Fitting a minibinder to a GNAT acetyltransferase

The target is a GNAT family acetyltransferase from Oryzihumus: MSLQLDPMTEAEVDDYRVRSEEGYVRQRVDLGGEDEGDARRIAAEQMAEYFPEGRPGEGHHLFLARDGETGEVAGQLWLHERPHAVGTAVWVFDVEVAQAHRGKGLGRELMTWAEGWARDRGAAEIGLNVFGGNTVARALYGSLGYAETAVNMAKKLMP

The starting binder has 90 residues: SEVIKRAKEYLEALEKARGNAEAVAKIAPDYIEFVKALVKAYGVSEDWLIALAKAYEKAKNEGDTEKFIKLAKDFIEYMKPYDFASKMKQ

Backbone model:
Amino acid sequence: MSLQLDPMTEAEVDDYRVRSEEGYVRQRVDLGGEDEGDARRIAAEQMAEYFPEGRPGEGHHLFLARDGETGEVAGQLWLHERPHAVGTAVWVFDVEVAQAHRGKGLGRELMTWAEGWARDRGAAEIGLNVFGGNTVARALYGSLGYAETAVNMAKKLMP
Amino acid sequence: SEVIKRAKEYLEALEKARGNAEAVAKIAPDYIEFVKALVKAYGVSEDWLIALAKAYEKAKNEGDTEKFIKLAKDFIEYMKPYDFASKMKQ
């Protein structure tokens, strides 16, 4: 593995929360087709739920990924442990490769790390939700063996 | 929202019924059908239905309501993130 993942420090979490909320709004609007005001309200409500009083809630784990050779920040990972009927389940809330490090297969390395992390903690399942317009991520998840469960679809009837 | 509201109603009723095997046994079939609809709609593991059925039988046959109520709560916690889309930037 060319990446080194470590838990985010408090300062890194503080910075991440701001970036993550804005990025999530962007994905809901640009890839999900949602109204911007609605997307901002939903994102703010969810972030407040997941970071009570600004700290990660129970079961939430945030990691910063660095290039193992250079030490440069190369990405980030946000995982959540929750109950399952058999053992536990992990949800991938965010997987991001830093812009300067894209195109090098690091998304696959991050997901492989996340799956190993989940397996080591006894998870029976790892899951995620991806916007339909994120064709690169969907192709990656398919190649890693993720199966679609529910799919939301829409058709614009006005130009 | 209606699913979340219905879920809260079931969990509230089950909590009030804690320790009362007859009361839990009256609620449990409806809750299992509610879970079944969600398992089907979201394509999640049928292990939930298997576990709930076993816990229902334990409540009926042994009077132990705790496992059913725990599983009912756990399922709702498990489903919570399904409307939070994961971000991915390559």

The site centres on a target strand running from Trp91 to Val97, flanked by helices bearing Tyr24, Tyr50 and Tyr141. The binder's tail lies along this strand, while its third and fourth helices meet the target from Arg82 to Val86. All structures and binding effects here are computed, not measured.

Each mutant is built on, and compared with, the best design so far, called the incumbent. Mutations always belong to the binder, and three-letter names belong to the target unless marked otherwise.

The first mutant combines P81L, A85P and K87E. The original proline rests against Arg82, Trp91 and Phe93, the alanine's backbone hydrogen-bonds to Tyr24, and the lysine forms a salt bridge with Asp94. Predicted binding is weaker, and no reliable pose emerges. Glutamate may repel Asp94, although the other mutations could also contribute.

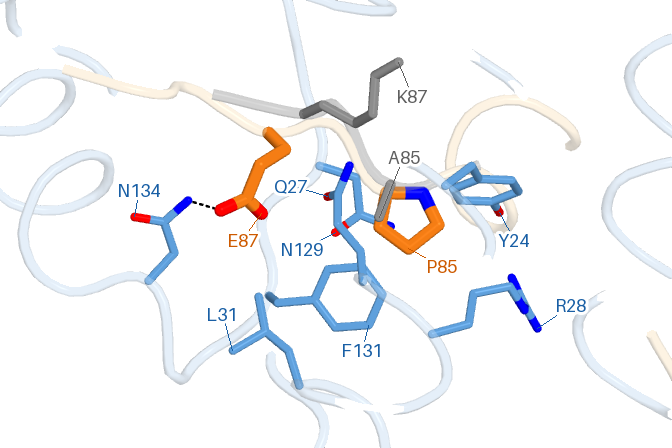
K87E and A85P near target Tyr24, Gln27 and Asn129, with old side chains gray, new ones orange and target residues blue. Only one of the repeated predictions is pictured each time, with dashes for its possible hydrogen bonds; the text counts only contacts that most of the models share.

Next come W48R, P81L and K89R. The third-helix tryptophan covers Pro83, His84 and Ala85, the proline meets Trp91, and the lysine lies against Glu96 and Arg102. This mutant is predicted to bind far worse. Its placement is too uncertain for contacts to explain why.

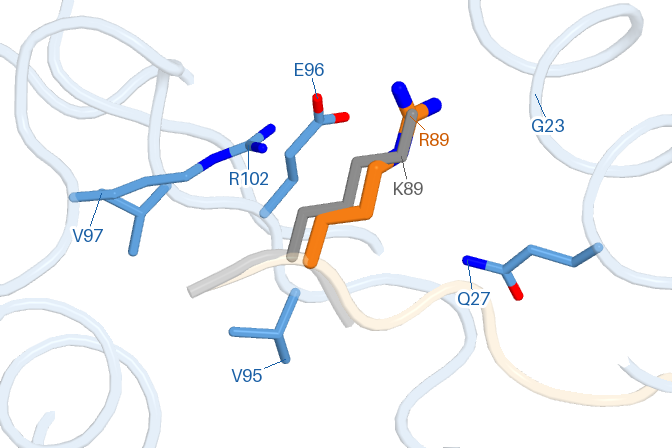
K89R beside target Glu96, Val97 and Arg102.

D47V and A85Q replace a third-helix aspartate touching Val86 and a loop alanine touching Asn129 and Phe131. Predicted binding is about the same, so the starting design stays. Glutamine adds a hydrogen bond to the Val130 backbone while valine only grazes the target, and the effects may cancel.

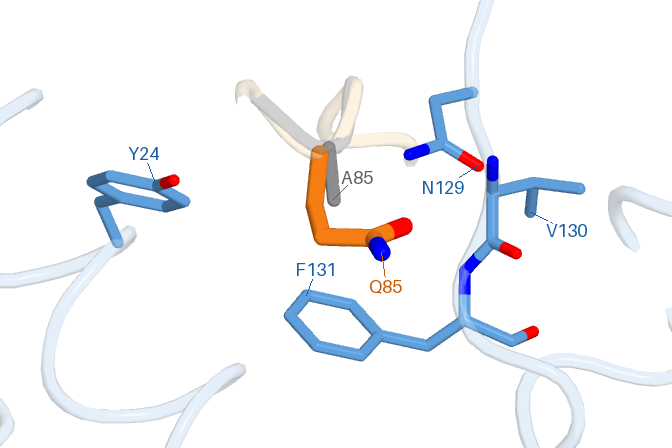
A85Q among target Tyr24, Asn129, Val130 and Phe131.

S45G, Y78W and Y82F alter a loop serine that brushes His84 and two fourth-helix tyrosines, the first hydrogen-bonded to Glu125 and the second leaning on Trp91. Together they are predicted to destabilize the complex, leaving no dependable pose. Losing the tyrosine hydroxyls is one possible cause.

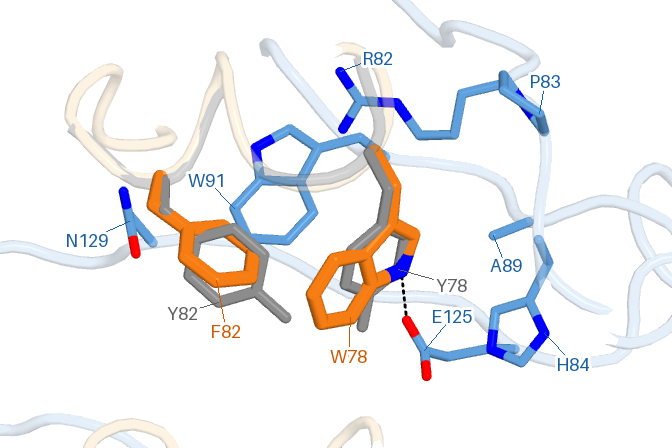
Y78W and Y82F near target Arg82, Trp91 and Glu125.

F84Y, A85V and Q90V all fall in the tail. The phenylalanine sits among Tyr24, Gln46, Tyr50, Trp78 and Phe93, the alanine meets Asn129 and Phe131, and the glutamine touches Val136. The combination is predicted to strengthen binding and becomes the incumbent. Tyrosine keeps Tyr24, Tyr50 and Phe93, the valine at 85 adds Val130, and the terminal valine settles against Val97, Gly107 and Leu140. Added nonpolar contact plausibly helps, though no single mutation can take the credit.

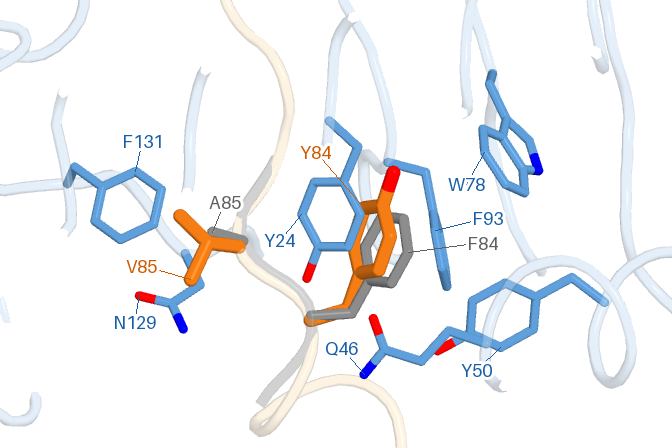
F84Y and A85V with target Tyr24, Tyr50, Phe93 and Phe131.

Y78S and K87T replace the tyrosine lying across Arg82, His84, Ala89 and Glu125, and the lysine paired with Asp94. Predicted binding is much weaker, and the binder cannot be placed with confidence. The shorter side chains probably fail to reach those partners.

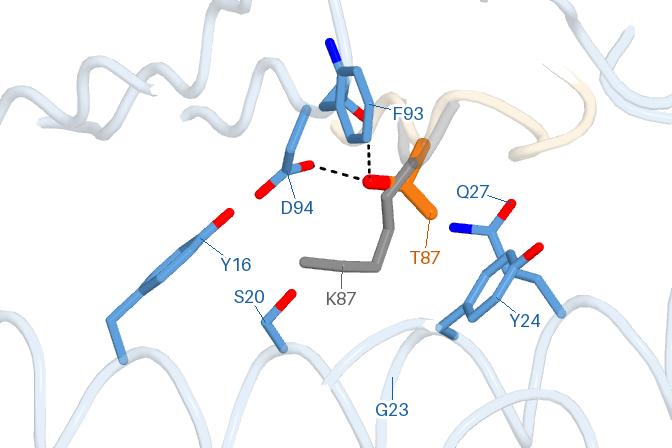
K87T near target Ser20, Gln27 and Asp94.

Now consider P81D and K89N. The fourth-helix proline contacts Arg82, Trp91 and Phe93, while the strand lysine touches Glu96 and Arg102. The pair is predicted to stabilize the complex and is carried forward. Aspartate keeps the proline's neighbours, forms a salt bridge with Arg82, and hydrogen-bonds to His80 and, through its backbone, Trp91. Asparagine preserves the backbone pairing with Val95 and Val97 while removing a positive charge beside Arg102. Both changes appear to suit the nearby target arginines.

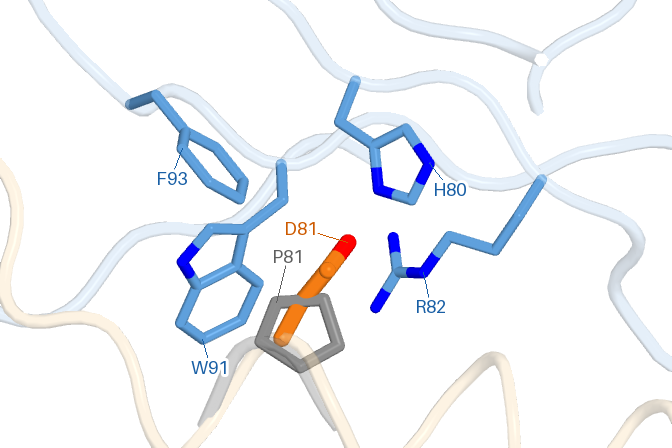
P81D with target His80, Arg82, Trp91 and Phe93.

D47E and D83E lengthen two aspartates, one touching Val86 and the other bonded through its backbone to Gln46. Predicted binding is essentially unchanged, and the incumbent stays. The glutamate at 47 still meets Val86, while that at 83 loses the hydrogen bond and only skims the surface. Neither aspartate seems essential.

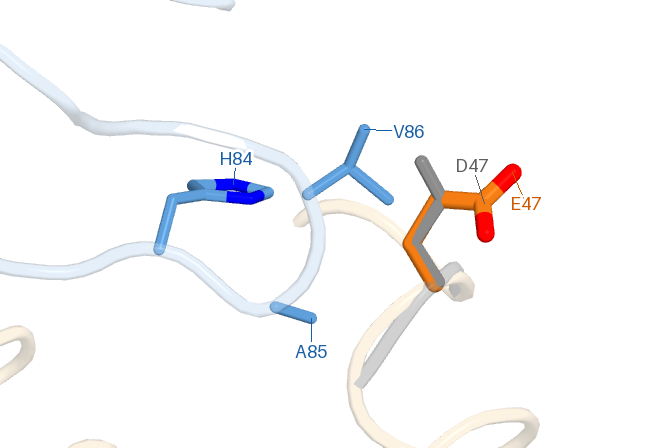
D47E beside target His84, Ala85 and Val86.

D47T and Y82Q change the aspartate on Val86 and the tyrosine on Trp91. They are predicted to weaken binding greatly. Yet threonine touches Ala85 and Val86, and glutamine still meets Trp91, so the contacts offer little explanation. Perhaps an amide is a poor substitute for an aromatic ring against tryptophan.

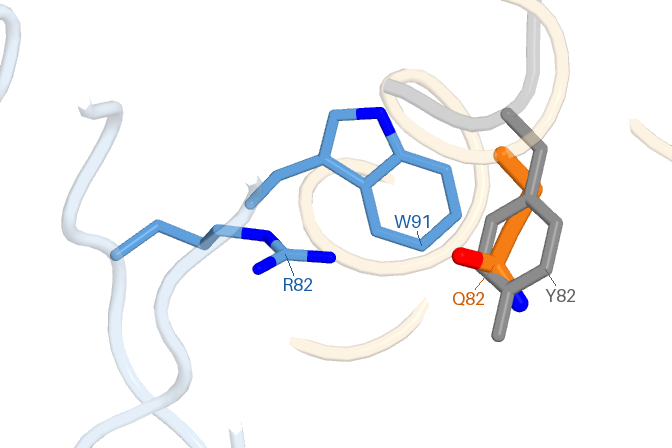
Y82Q next to target Arg82 and Trp91.

In A51V with M88I, the third-helix alanine scarcely reaches Ala85, and the strand methionine occupies a pocket of Val92, Val95, Leu128, Ala137 and Tyr141. This mutant is predicted to bind better and takes over as incumbent. Valine now rests on Ala85, isoleucine retains Val95, Ala137 and Tyr141, and the binder's Val90 gains a backbone hydrogen bond with Gly103. The gain may reflect closer helix packing, the preference of branched isoleucine for strands, or both.

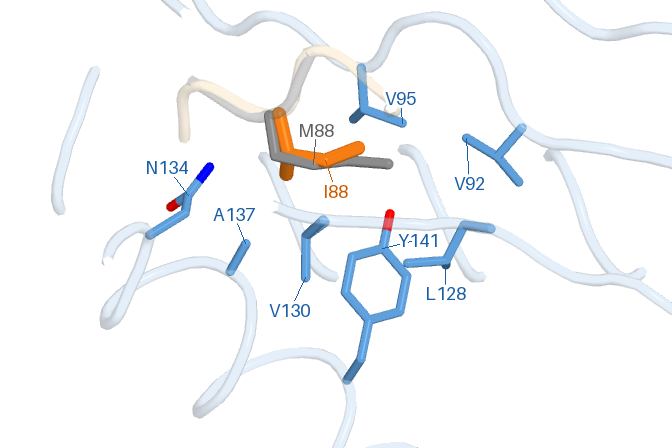
M88I among target Val95, Leu128, Ala137 and Tyr141.

D81E, Y84W and S86G change the aspartate paired with Arg82, the tyrosine in the aromatic cluster, and a loop serine that hydrogen-bonds to the Val92 and Asn129 backbones. The set is predicted to destabilize the complex severely. Glutamate keeps the salt bridge and tryptophan stays in the cluster, but the serine's side-chain bonds vanish, as do backbone bonds from the binder's Val85 to Tyr24 and Gln27. A bulkier ring and a flexible glycine may unsettle the loop.

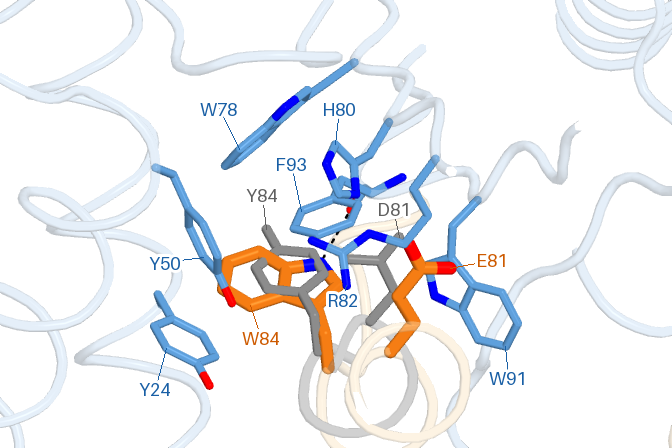
Y84W and D81E with target Tyr24, Tyr50, Arg82 and Trp91.

D81P, N89K and V90Q restore starting residues. In the incumbent, the aspartate engages His80 and Arg82, the asparagine touches Glu96, and the valine meets Val97 and Gly107. Predicted binding is far weaker. Proline forfeits the aspartate's polar bonds, lysine puts its charge back near Arg102, and glutamine shifts to Val136 and Leu140. This supports the earlier charge argument without separating the mutations.

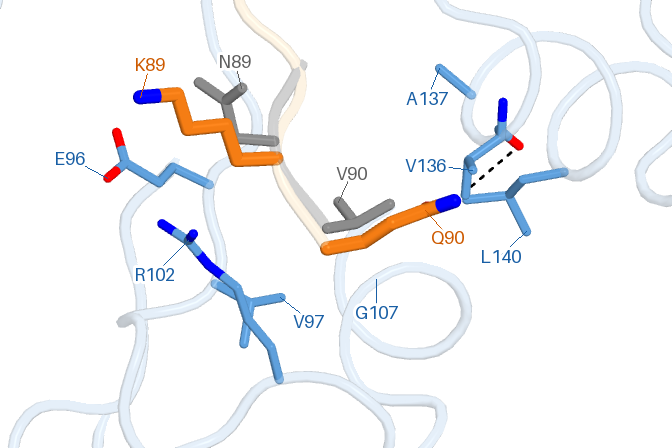
V90Q and N89K near target Glu96, Arg102, Val136 and Leu140.

Y82V and Y84M replace the tyrosine on Trp91 and the one among Tyr24, Tyr50 and Phe93. The resulting design is predicted to bind much worse. Both new side chains keep those neighbours, but the binder's Lys80 loses a salt bridge to Glu49, and its tail loses hydrogen bonds to Tyr24 and Gly103. The tyrosine rings may help position the surrounding chain.

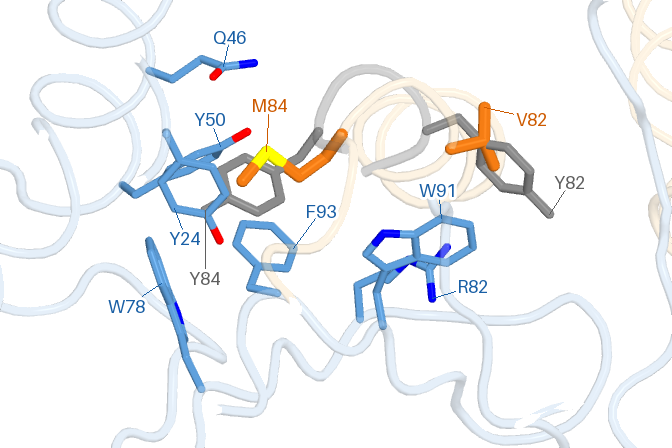
Y84M and Y82V with target Tyr24, Tyr50, Trp91 and Phe93.

Y82R, D83L and V85Y alter the tyrosine on Trp91, the aspartate at Gln46, and the valine against Asn129, Val130 and Phe131. These are predicted to weaken binding sharply. Arginine still touches Trp91 and leucine keeps the backbone bond to Gln46, but position 85 loses Val130 and a backbone bond to Gln27. The new tyrosine may fit poorly, compounding the loss of the ring at 82.

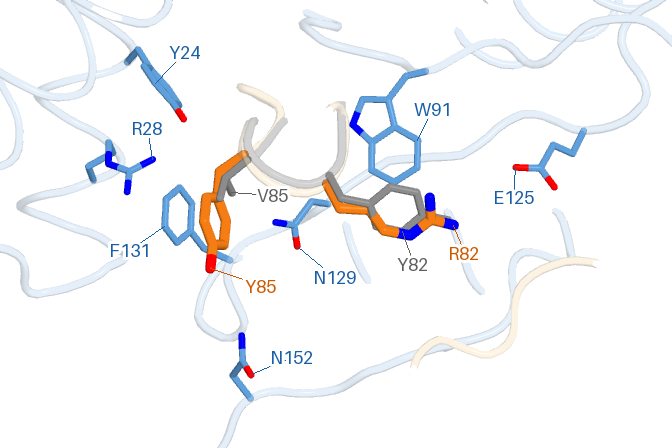
V85Y and Y82R near target Tyr24, Trp91, Asn129 and Phe131.

Y82M, V85M and K87L replace that same tyrosine and valine, plus the lysine that now bridges Asp94 and Glu96. The mutant is predicted to bind worse. Packing and strand pairing largely survive, but leucine cannot form the salt bridges, and position 85 loses its backbone bonds to Tyr24 and Gln27. Nonpolar contact apparently does not make up for them.

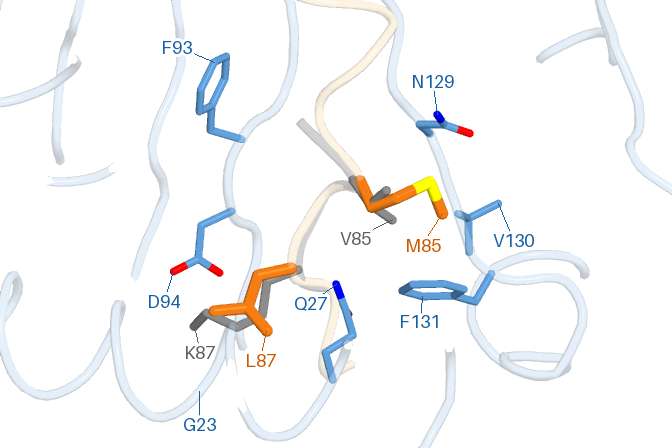
K87L and V85M with target Gln27, Asp94, Val130 and Phe131.

The best design carries A51V, P81D, F84Y, A85V, M88I, K89N and Q90V. Its interface is modelled with confidence, and it is predicted to bind far better than the start: SEVIKRAKEYLEALEKARGNAEAVAKIAPDYIEFVKALVKAYGVSEDWLIVLAKAYEKAKNEGDTEKFIKLAKDFIEYMKDYDYVSKINV

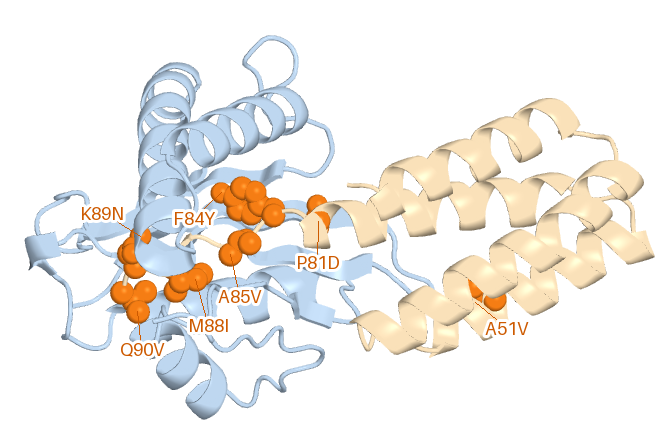
The final complex, with the target pale blue, the binder pale orange and side chains that differ from the start as orange spheres.

For this target, the predictions favor a tail whose backbone pairs with Phe93, Val95 and Val97, with side chains matched to the local charge. That means aspartate at binder position 81 facing Arg82, lysine at 87 facing Asp94 and Glu96, and neutral asparagine at 89 near Arg102. They also favor tyrosines at binder positions 78, 82 and 84, a hydrogen-bonding serine at 86, and branched nonpolar residues at 51, 85, 88 and 90. Positions 47 and 83 seem to tolerate either acidic residue.

The predictions argue against replacing those tyrosines, removing the charge at 87 or the hydroxyl at 86, and placing a positive charge at 89. Because the mutations come in groups, each of these single-position preferences remains an inference.